# Mutational analysis of an antibody Fv modelled against a DUF1801 protein

## Starting design

The starting design is an antibody Fv that sits across strands, loops and helices of a DUF1801 domain-containing protein from Microbacteriaceae, mainly through CDR-H2 and CDR-H3. Nothing here is measured in a laboratory: the structures are predicted, and each effect is judged from the modelled interface.

Target sequence: MSRGLAATTPEEYLAAAPADQALALRTVLGRLLDALPGAQTVISYGIIVVRVDGRAFVGLSAARTHCSLHLMSTVAAASLAEVLPEGRLVGATVHFSADAPLGPATVRTIVEARRHVLD

Starting design: VH: QVQLVQSGAEVKKPGSSVKVSCKASGGSVSNQANSWVRQAPGQGLEWMGWIVLLLGRDNYAQKFQGRVIITADESSNTAYMELNSLKSEDTAVYYCAKEEEDEFASEEVTDSDFLDIWGQGTMVTVSS VL: DIVLTQTPLSLPVSLGDQASISCRSSQSLVYSDGETFFHWYLQKPGQSPKLLIYKVSNRASGVPDRFSGSGSGTDFTLKISRVEAEDLGVYFCSQTDGAGRTTFGAGTKLELK

The predicted pose of the binder on its target:
Amino acid sequence: MSRGLAATTPEEYLAAAPADQALALRTVLGRLLDALPGAQTVISYGIIVVRVDGRAFVGLSAARTHCSLHLMSTVAAASLAEVLPEGRLVGATVHFSADAPLGPATVRTIVEARRHVLD
Amino acid sequence: QVQLVQSGAEVKKPGSSVKVSCKASGGSVSNQANSWVRQAPGQGLEWMGWIVLLLGRDNYAQKFQGRVIITADESSNTAYMELNSLKSEDTAVYYCAKEEEDEFASEEVTDSDFLDIWGQGTMVTVSS
Amino acid sequence: DIVLTQTPLSLPVSLGDQASISCRSSQSLVYSDGETFFHWYLQKPGQSPKLLIYKVSNRASGVPDRFSGSGSGTDFTLKISRVEAEDLGVYFCSQTDGAGRTTFGAGTKLELK
């Protein structure tokens, strides 16, 4: 990111990403926000982070060869391990290609897994 | 209560490397940034970088890019900072630091925006 | 990098004095969501730094109410209403940006005159 910026925004992040990845990330972000009324989107850890009730909920990033959705929860990752209908779960991160953005049903499944965190 | 305990002081020759350990107890090295800050004698604080193991992400200050490697080992609950090609200017106390773990989200990543838990510091002296 | 400039660098005081420390940022620290990730740390002699004030004005756990932080944008102030012996040390301001990069001010040494 340019040093001259006072704050880093999701729009700046997407502008710096390859165009196909930016489009896919914007698509998945829109689906996340549809499923999470009142959520905010910020840059944290150098990636796009969706916050729910002031807490980090999931992240989105462009990697060299794929897009990533970061679950930011070991519990959510475990619950999705055998039921995720799209993408490839690697640790606590769902990998997807720019030409196969995660669909609305998959995003809702991820959101539900993240909301259902056992104590 | 979360504590960070660092390895002991080291004396190094110029051109060598140092690897400082930072063992966490009462908390995890995986879920939050493990940050490294150094302080040369009589000088201020200088951020070096961090790792967030659960995100698979790290970030380094530009000054140290290429010379510093920050890692973490979940099984030992220990983070490490390795600084290579040491110079006399690298003589400093090296601190690890992190955000206090949120009791409601102990297995989740939290935003790291301040450092409220610090290790005791490790003096590294680089002299010929 | 964002530069934080603290003034003064040395602040001699008598116990019971009011103390005021300034920190100025080379650019606005208001984040795109309206947050300001600006903090104050105190390092007492021979100790690790400790968080004192976070996000401009919030006292960290255990910090006495004689400490207060204020400011916005580029100008920030730490005040101590009545200095006690345990307050002596070096005060650092800091900021963390969205990429997670942190910078510190040079420090202000609060010391007995």

Numbering is sequential along each chain. Binder residues carry the prefix VH or VL, and all others belong to the target.

The target's loop residue Y45 is surrounded by VH W50, VH V52, VH L55, VH V109 and VH S112, while VL G98 pairs with the backbone of Y45 and G46. CDR-H3 forms backbone hydrogen bonds with M72 and T74. Salt bridges join VH D102 to R55, VH E108 to R114, and both VH D111 and VL D33 to R51.

Each variant is compared with its parent, the best design up to that point.

## VH L54->F / VH F104->V

VH L54 in CDR-H2 rests against T74 and A92, while VH F104 in CDR-H3 only grazes R55. Predicted binding after the two mutations is weaker, and neither is kept.

VH F54 adds contacts with M72 and S73, but VH E107 loses a hydrogen bond to T74. The ring may crowd this stretch, although the effect of VH V104, which makes no stable contact, cannot be separated out.

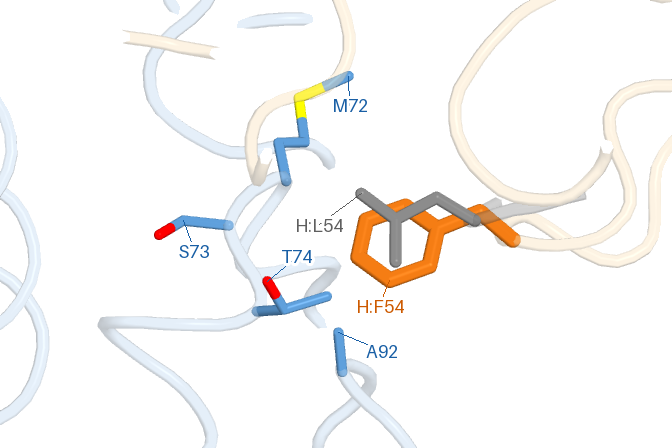
VH L54->F is shown with the old side chain in gray, the new one in orange, and target M72, S73, T74 and A92 in blue. Each close-up shows one of several predicted models, with close polar atoms joined by dashes; the text follows the consensus of the predictions, so the two can differ.

## VH L54->A / VH L55->V

Two adjacent leucines shrink: VH L54, beside T74 and A92, and VH L55, which lies against Y45, H70 and M72. The binder bearing both mutations is predicted to engage the target far less tightly than the parent does.

No reliable pose emerges, so the new contacts are unknown. Loss of nonpolar bulk is a plausible cause.

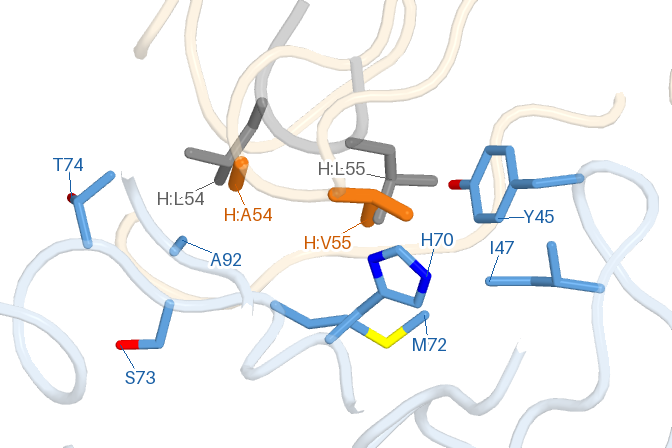
VH L54->A / VH L55->V is shown near target Y45, H70, M72, T74 and A92.

## VH L54->F / VL S32->R

Phenylalanine again replaces the leucine beside T74 and A92, and arginine replaces a CDR-L1 serine that brushes T8 and T9. This variant's computed affinity is lower than the parent's.

VH F54 adds M72 and VL R32 reaches V42. However, VH L55 leaves M72, VH E107 again loses a hydrogen bond to T74, and VL D33 trades its R51 salt bridge for contact with Q40. Both larger residues may disturb their neighbours.

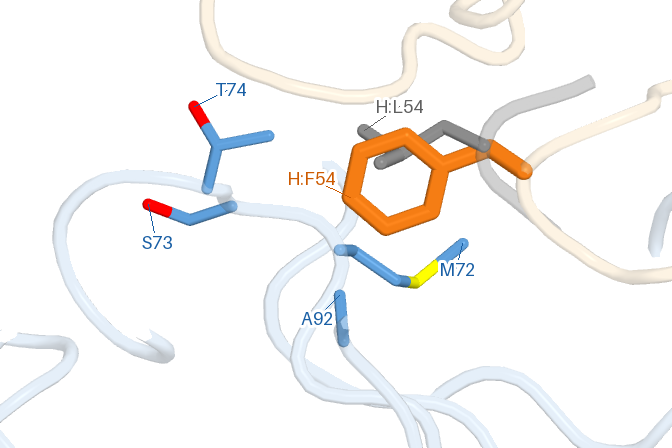
VH L54->F is shown beside target M72, S73, T74 and A92.

## VH V109->F

VH V109 in CDR-H3 touches Y45 and M72 and pairs with the M72 backbone. Modelled binding after this mutation is stronger, and the variant becomes the parent.

VH F109 keeps those interactions as its surroundings adjust. VH A33 meets Y45 and VH L54 shifts from T74 to M72, while VH L55 and VH R57 lose their links to Y45. The ring probably fills the space between tyrosine and methionine better, and both are favorable partners for an aromatic group.

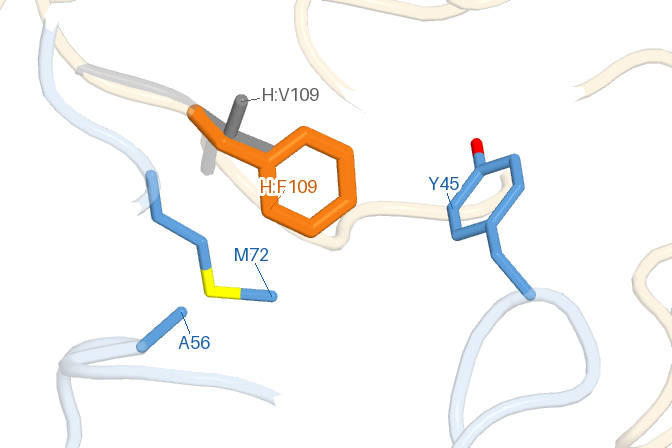
VH V109->F is shown with target Y45, A56 and M72.

## VH W50->Y / VH V52->L

Both original CDR-H2 residues lie against Y45. The binder bearing these mutations is expected to hold the target less tightly than the parent does.

Both replacements still touch Y45, and VH F109 gains A56, so the contacts do not explain the decline.

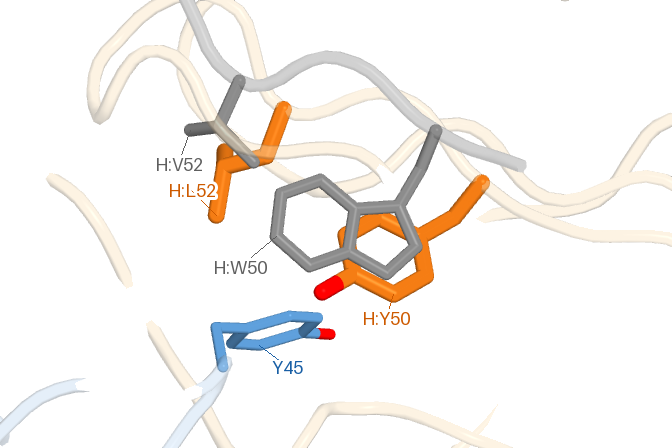
VH W50->Y / VH V52->L is shown around target Y45.

## VH E107->G / VH D113->K

In CDR-H3, VH E107 pairs with the T74 backbone and touches V75, while VH D113 has only marginal contact with Y45. The variant's predicted affinity is higher than the parent's, and both mutations are carried forward.

VH G107 keeps the backbone bond without the V75 contact, and VH K113 lies along S44 and Y45. VH R57 regains its bond to the Y45 backbone, while VH V52 loosens from that residue. The glutamate side chain seems dispensable and lysine offers longer reach, but either mutation could account for the gain.

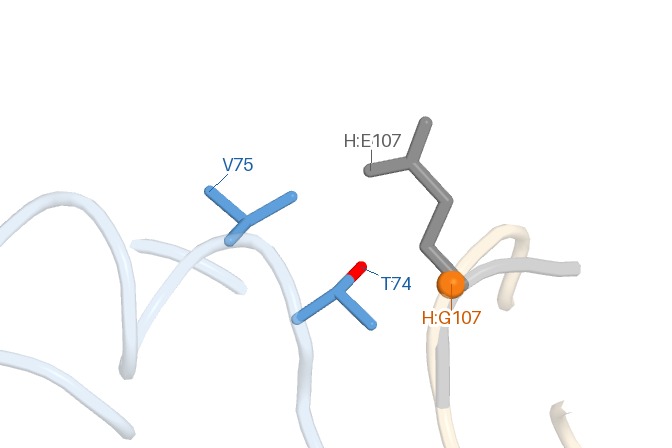
VH E107->G is shown beside target T74 and V75.

## VH L55->N / VH D111->H

VH L55 now covers I47, H70 and M72. VH D111 in CDR-H3 hydrogen-bonds to S44, touches Y45 and forms a salt bridge with R51. Computed binding after the two mutations is much weaker.

The binder cannot be placed with confidence. One mutation puts a polar amide on a largely nonpolar patch and the other removes a charge facing arginine, so either could be costly.

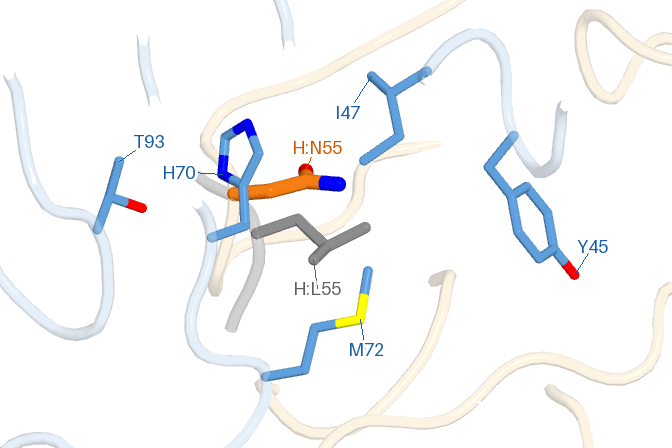
VH L55->N is shown among target Y45, I47, H70, M72 and T93.

## VH L54->P / VH K113->R

In the parent, VH L54 touches M72, and VH K113 contacts S44 and Y45. With both mutations, the binder is predicted to engage the target far less tightly.

VH P54 loses M72 and only skims H70 and T93. VH R113 keeps Y45 but not S44, and VH V52 returns to Y45. Proline may distort CDR-H2, though the arginine could also contribute.

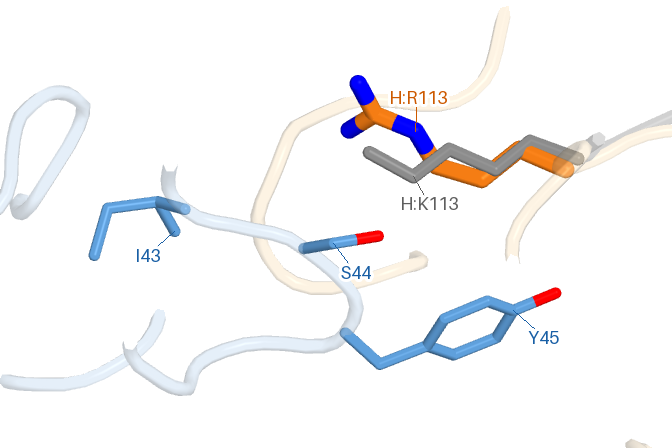
VH K113->R is shown next to target I43, S44 and Y45.

## VH V52->F / VL F37->Y

VH V52 scarcely reaches Y45, and VL F37 in CDR-L1 is at the edge of contact with R51. The variant's modelled affinity is higher than the parent's, making it the new parent.

VH F52 settles against Y45, VL Y37 remains peripheral, and VL Y31 gains a hydrogen bond to the I43 backbone. The VH R57 bond to Y45, the VH D102 salt bridge to R55 and the VH E108 contact with V117 are lost. Aromatic packing around Y45 is a plausible benefit, but the two mutations are not separated here.

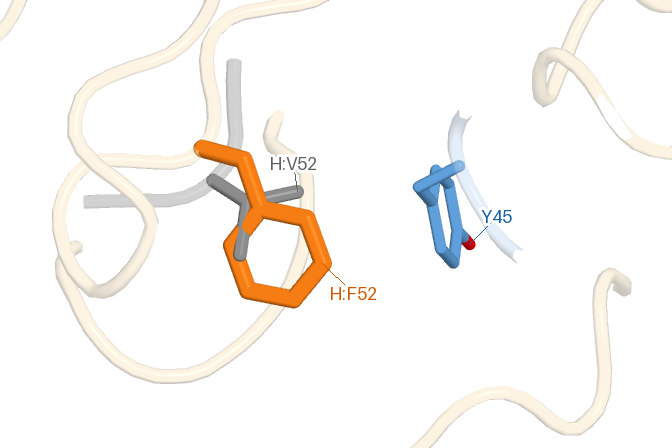
VH V52->F is shown with target Y45.

## VH F109->L / VL D33->E

VH F109 contacts Y45, A56 and M72 and pairs with the M72 backbone, while VL D33 in CDR-L1 forms a salt bridge with R51. Predicted binding after these mutations is weaker.

VH L109 loses Y45 and the backbone bond, and VL E33 leaves R51, only brushing Q40. Hydrogen bonds from VH E108 to S73 and VH K113 to S44 also disappear, although VH R57 and VH D102 recover their polar links. Conserving hydrophobicity and charge is apparently insufficient when shape and length change.

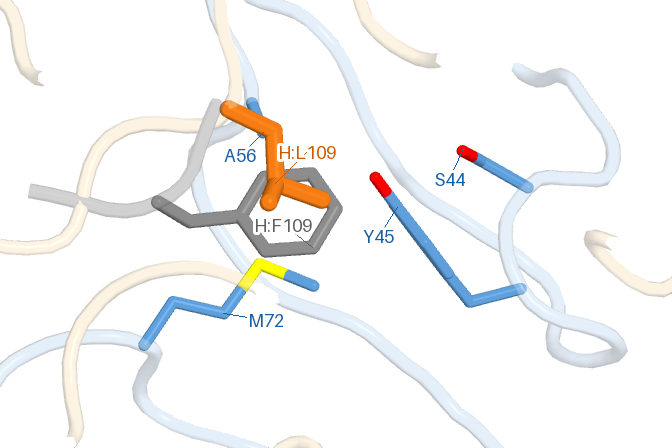
VH F109->L is shown with target S44, Y45, A56 and M72, with the old binder overlaid on the new pose.

## VL A99->G

VL A99 in CDR-L3 makes only glancing contact with Y45 and G46. The binder bearing glycine is expected to engage the target about as tightly as the parent does, and alanine is retained.

Glycine grazes the same residues, suggesting that the methyl group contributes little.

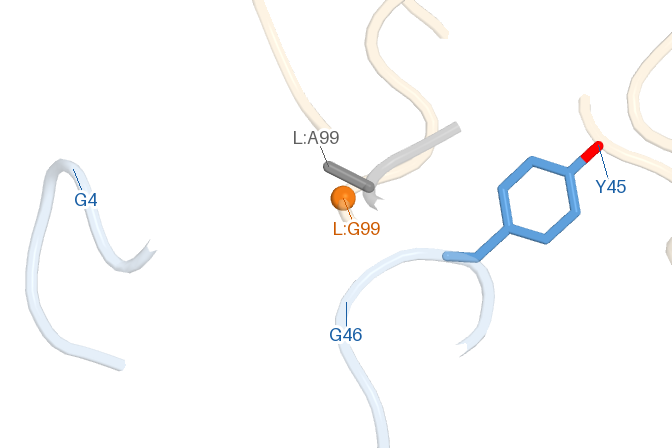
VL A99->G is shown near target G4, Y45 and G46.

## VH R57->K

VH R57 in CDR-H2 leans on I47. The variant's computed affinity is about the same as that of the parent, which stays in place.

Lysine keeps the I47 contact, probably because either long side chain supplies enough aliphatic surface.

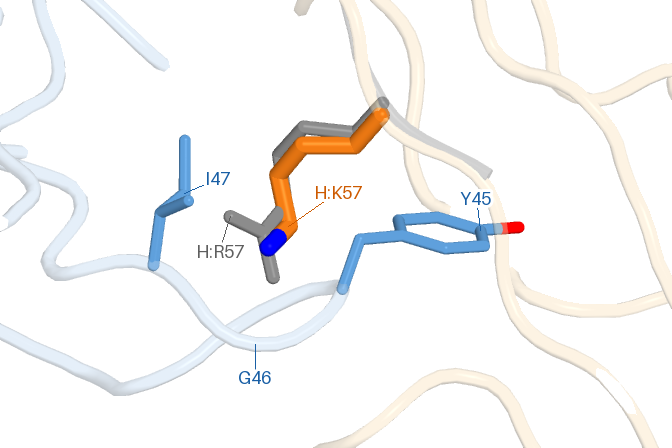
VH R57->K is shown beside target Y45, G46 and I47.

## VL S32->Y / VL D97->F

VL S32 lightly touches T8, and VL D97 in CDR-L3 has no consistent target contact. Modelled binding after the two mutations is weaker.

VL Y32 spreads over T8, T9, P10 and V42 and bonds to the I43 backbone, and VH R57 regains its Y45 bond. VL F97 finds no stable partner, VL G98 loses its backbone bond with G46, and VH D111 leaves Y45. A disturbance of CDR-L3 may outweigh the added contacts.

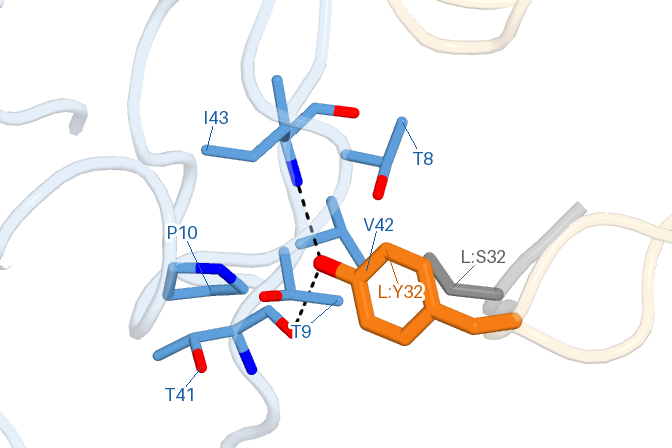
VL S32->Y is shown with target T8, T9, P10, V42 and I43.

## VH F52->L

VH F52 sits against Y45. The binder bearing leucine here is predicted to hold the target less tightly than the parent does.

Leucine still touches Y45, and the VH R57 hydrogen bond and VH D102 salt bridge return. This single mutation shows a modelled preference for phenylalanine over leucine, probably because a flat ring fits the tyrosine better.

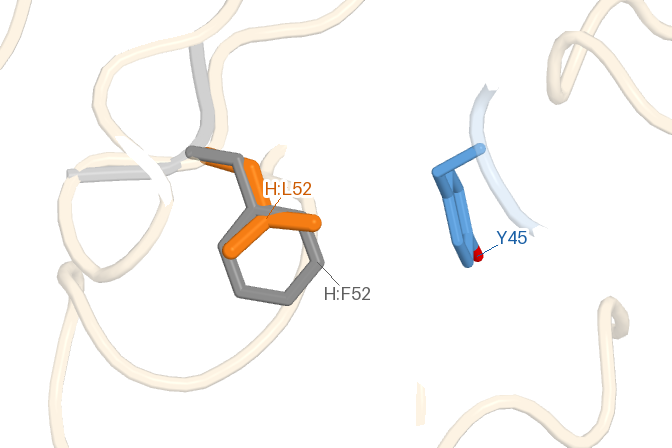
VH F52->L is shown with target Y45.

## VH L54->F / VH L55->V

VH L54 touches M72, and VH L55 covers I47, H70 and M72. This variant's expected affinity is lower than the parent's.

VH F54 adds S73, T74 and A92, VH V55 keeps the leucine's partners, and VL Y37 bonds to R51. Only the VH D111 contact with Y45 is lost, so the contacts offer little explanation.

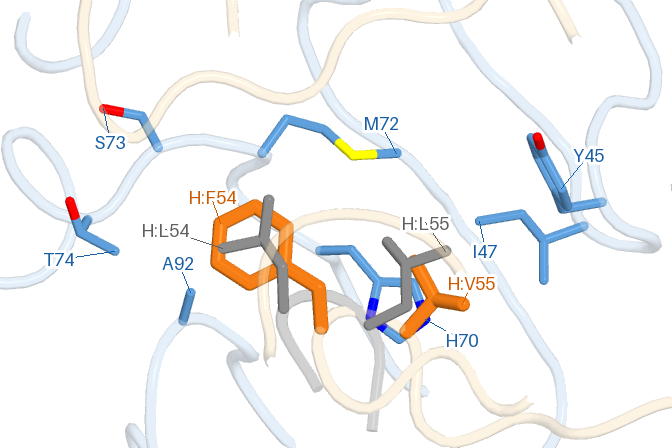
VH L54->F / VH L55->V is shown against target I47, H70, M72, S73, T74 and A92.

## VH L55->G / VL D97->Q

Glycine replaces the leucine over I47, H70 and M72, and glutamine replaces an aspartate with no lasting target contact. Predicted binding after these mutations is much weaker.

VH G55 hardly reaches I47, S61 and H70, and VL Q97 makes no stable contact. The VH L54 backbone bonds to H70, and VH R57 moves from I47 to L5 and G46. VH G107 loses its T74 bond and VH D111 its Y45 contact. Removing the leucine probably lets the interface shift, though a contribution from VL Q97 cannot be excluded.

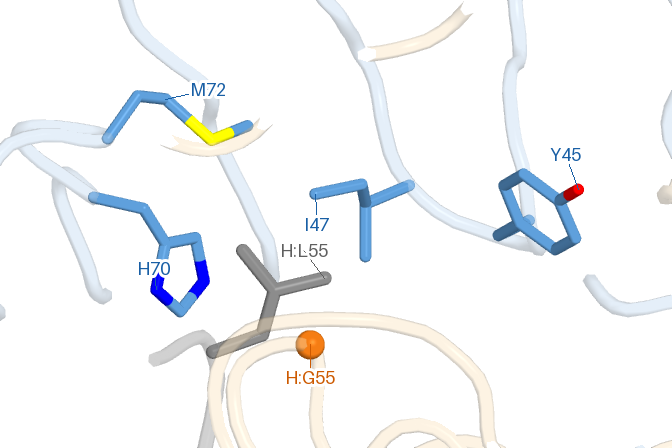
VH L55->G is shown with target Y45, I47, H70 and M72.

## Final design

The best design carries VH V52->F / VH E107->G / VH V109->F / VH D113->K / VL F37->Y. Its predicted binding is far stronger than that of the starting design, and its interface is modelled with confidence.

Final sequence: VH: QVQLVQSGAEVKKPGSSVKVSCKASGGSVSNQANSWVRQAPGQGLEWMGWIFLLLGRDNYAQKFQGRVIITADESSNTAYMELNSLKSEDTAVYYCAKEEEDEFASGEFTDSKFLDIWGQGTMVTVSS VL: DIVLTQTPLSLPVSLGDQASISCRSSQSLVYSDGETYFHWYLQKPGQSPKLLIYKVSNRASGVPDRFSGSGSGTDFTLKISRVEAEDLGVYFCSQTDGAGRTTFGAGTKLELK

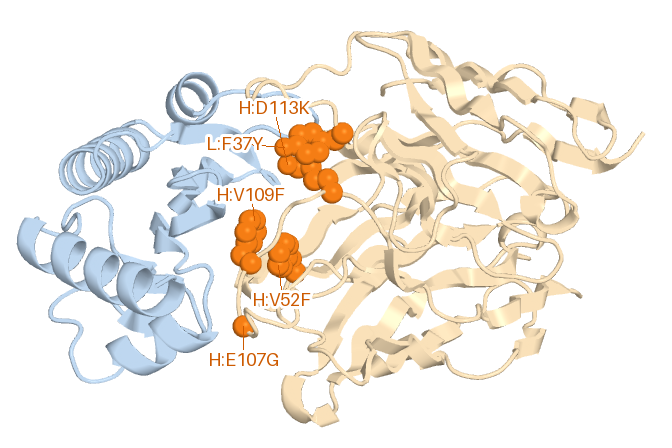
The final complex is shown with the target in pale blue, the binder in pale orange, and side chains that differ from the start as orange spheres.

## What the predictions favor

The predictions favor an aromatic enclosure for Y45, built from VH W50, VH F52 and VH F109, with the last also reaching M72. Single mutations support phenylalanine over leucine at VH 52 and over valine at VH 109. Next to this, leucines at VH 54 and VH 55 together cover I47, H70 and M72. Every variant altering either leucine fares worse, although each carries two mutations.

The favored interface also keeps backbone pairing from VH G107 to T74, VH F109 to M72, and VL G98 to Y45 and G46. Acidic side chains face the target's arginines, with VH D111 and VL D33 at R51 and VH E108 at R114. VH K113 and VL Y31 add hydrogen bonds to S44 and the I43 backbone, respectively. VH 57 tolerates lysine, and VL 99 tolerates glycine.

The predictions argue against small, polar or proline replacements in the leucine pair, aliphatic substitutes for the rings around Y45, and changes that break the R51 salt bridges. Extra contact alone is a poor guide: variants with VH F54 or a large residue at VL 32 touch more of the target at those positions, yet all are predicted to bind more weakly than their parents.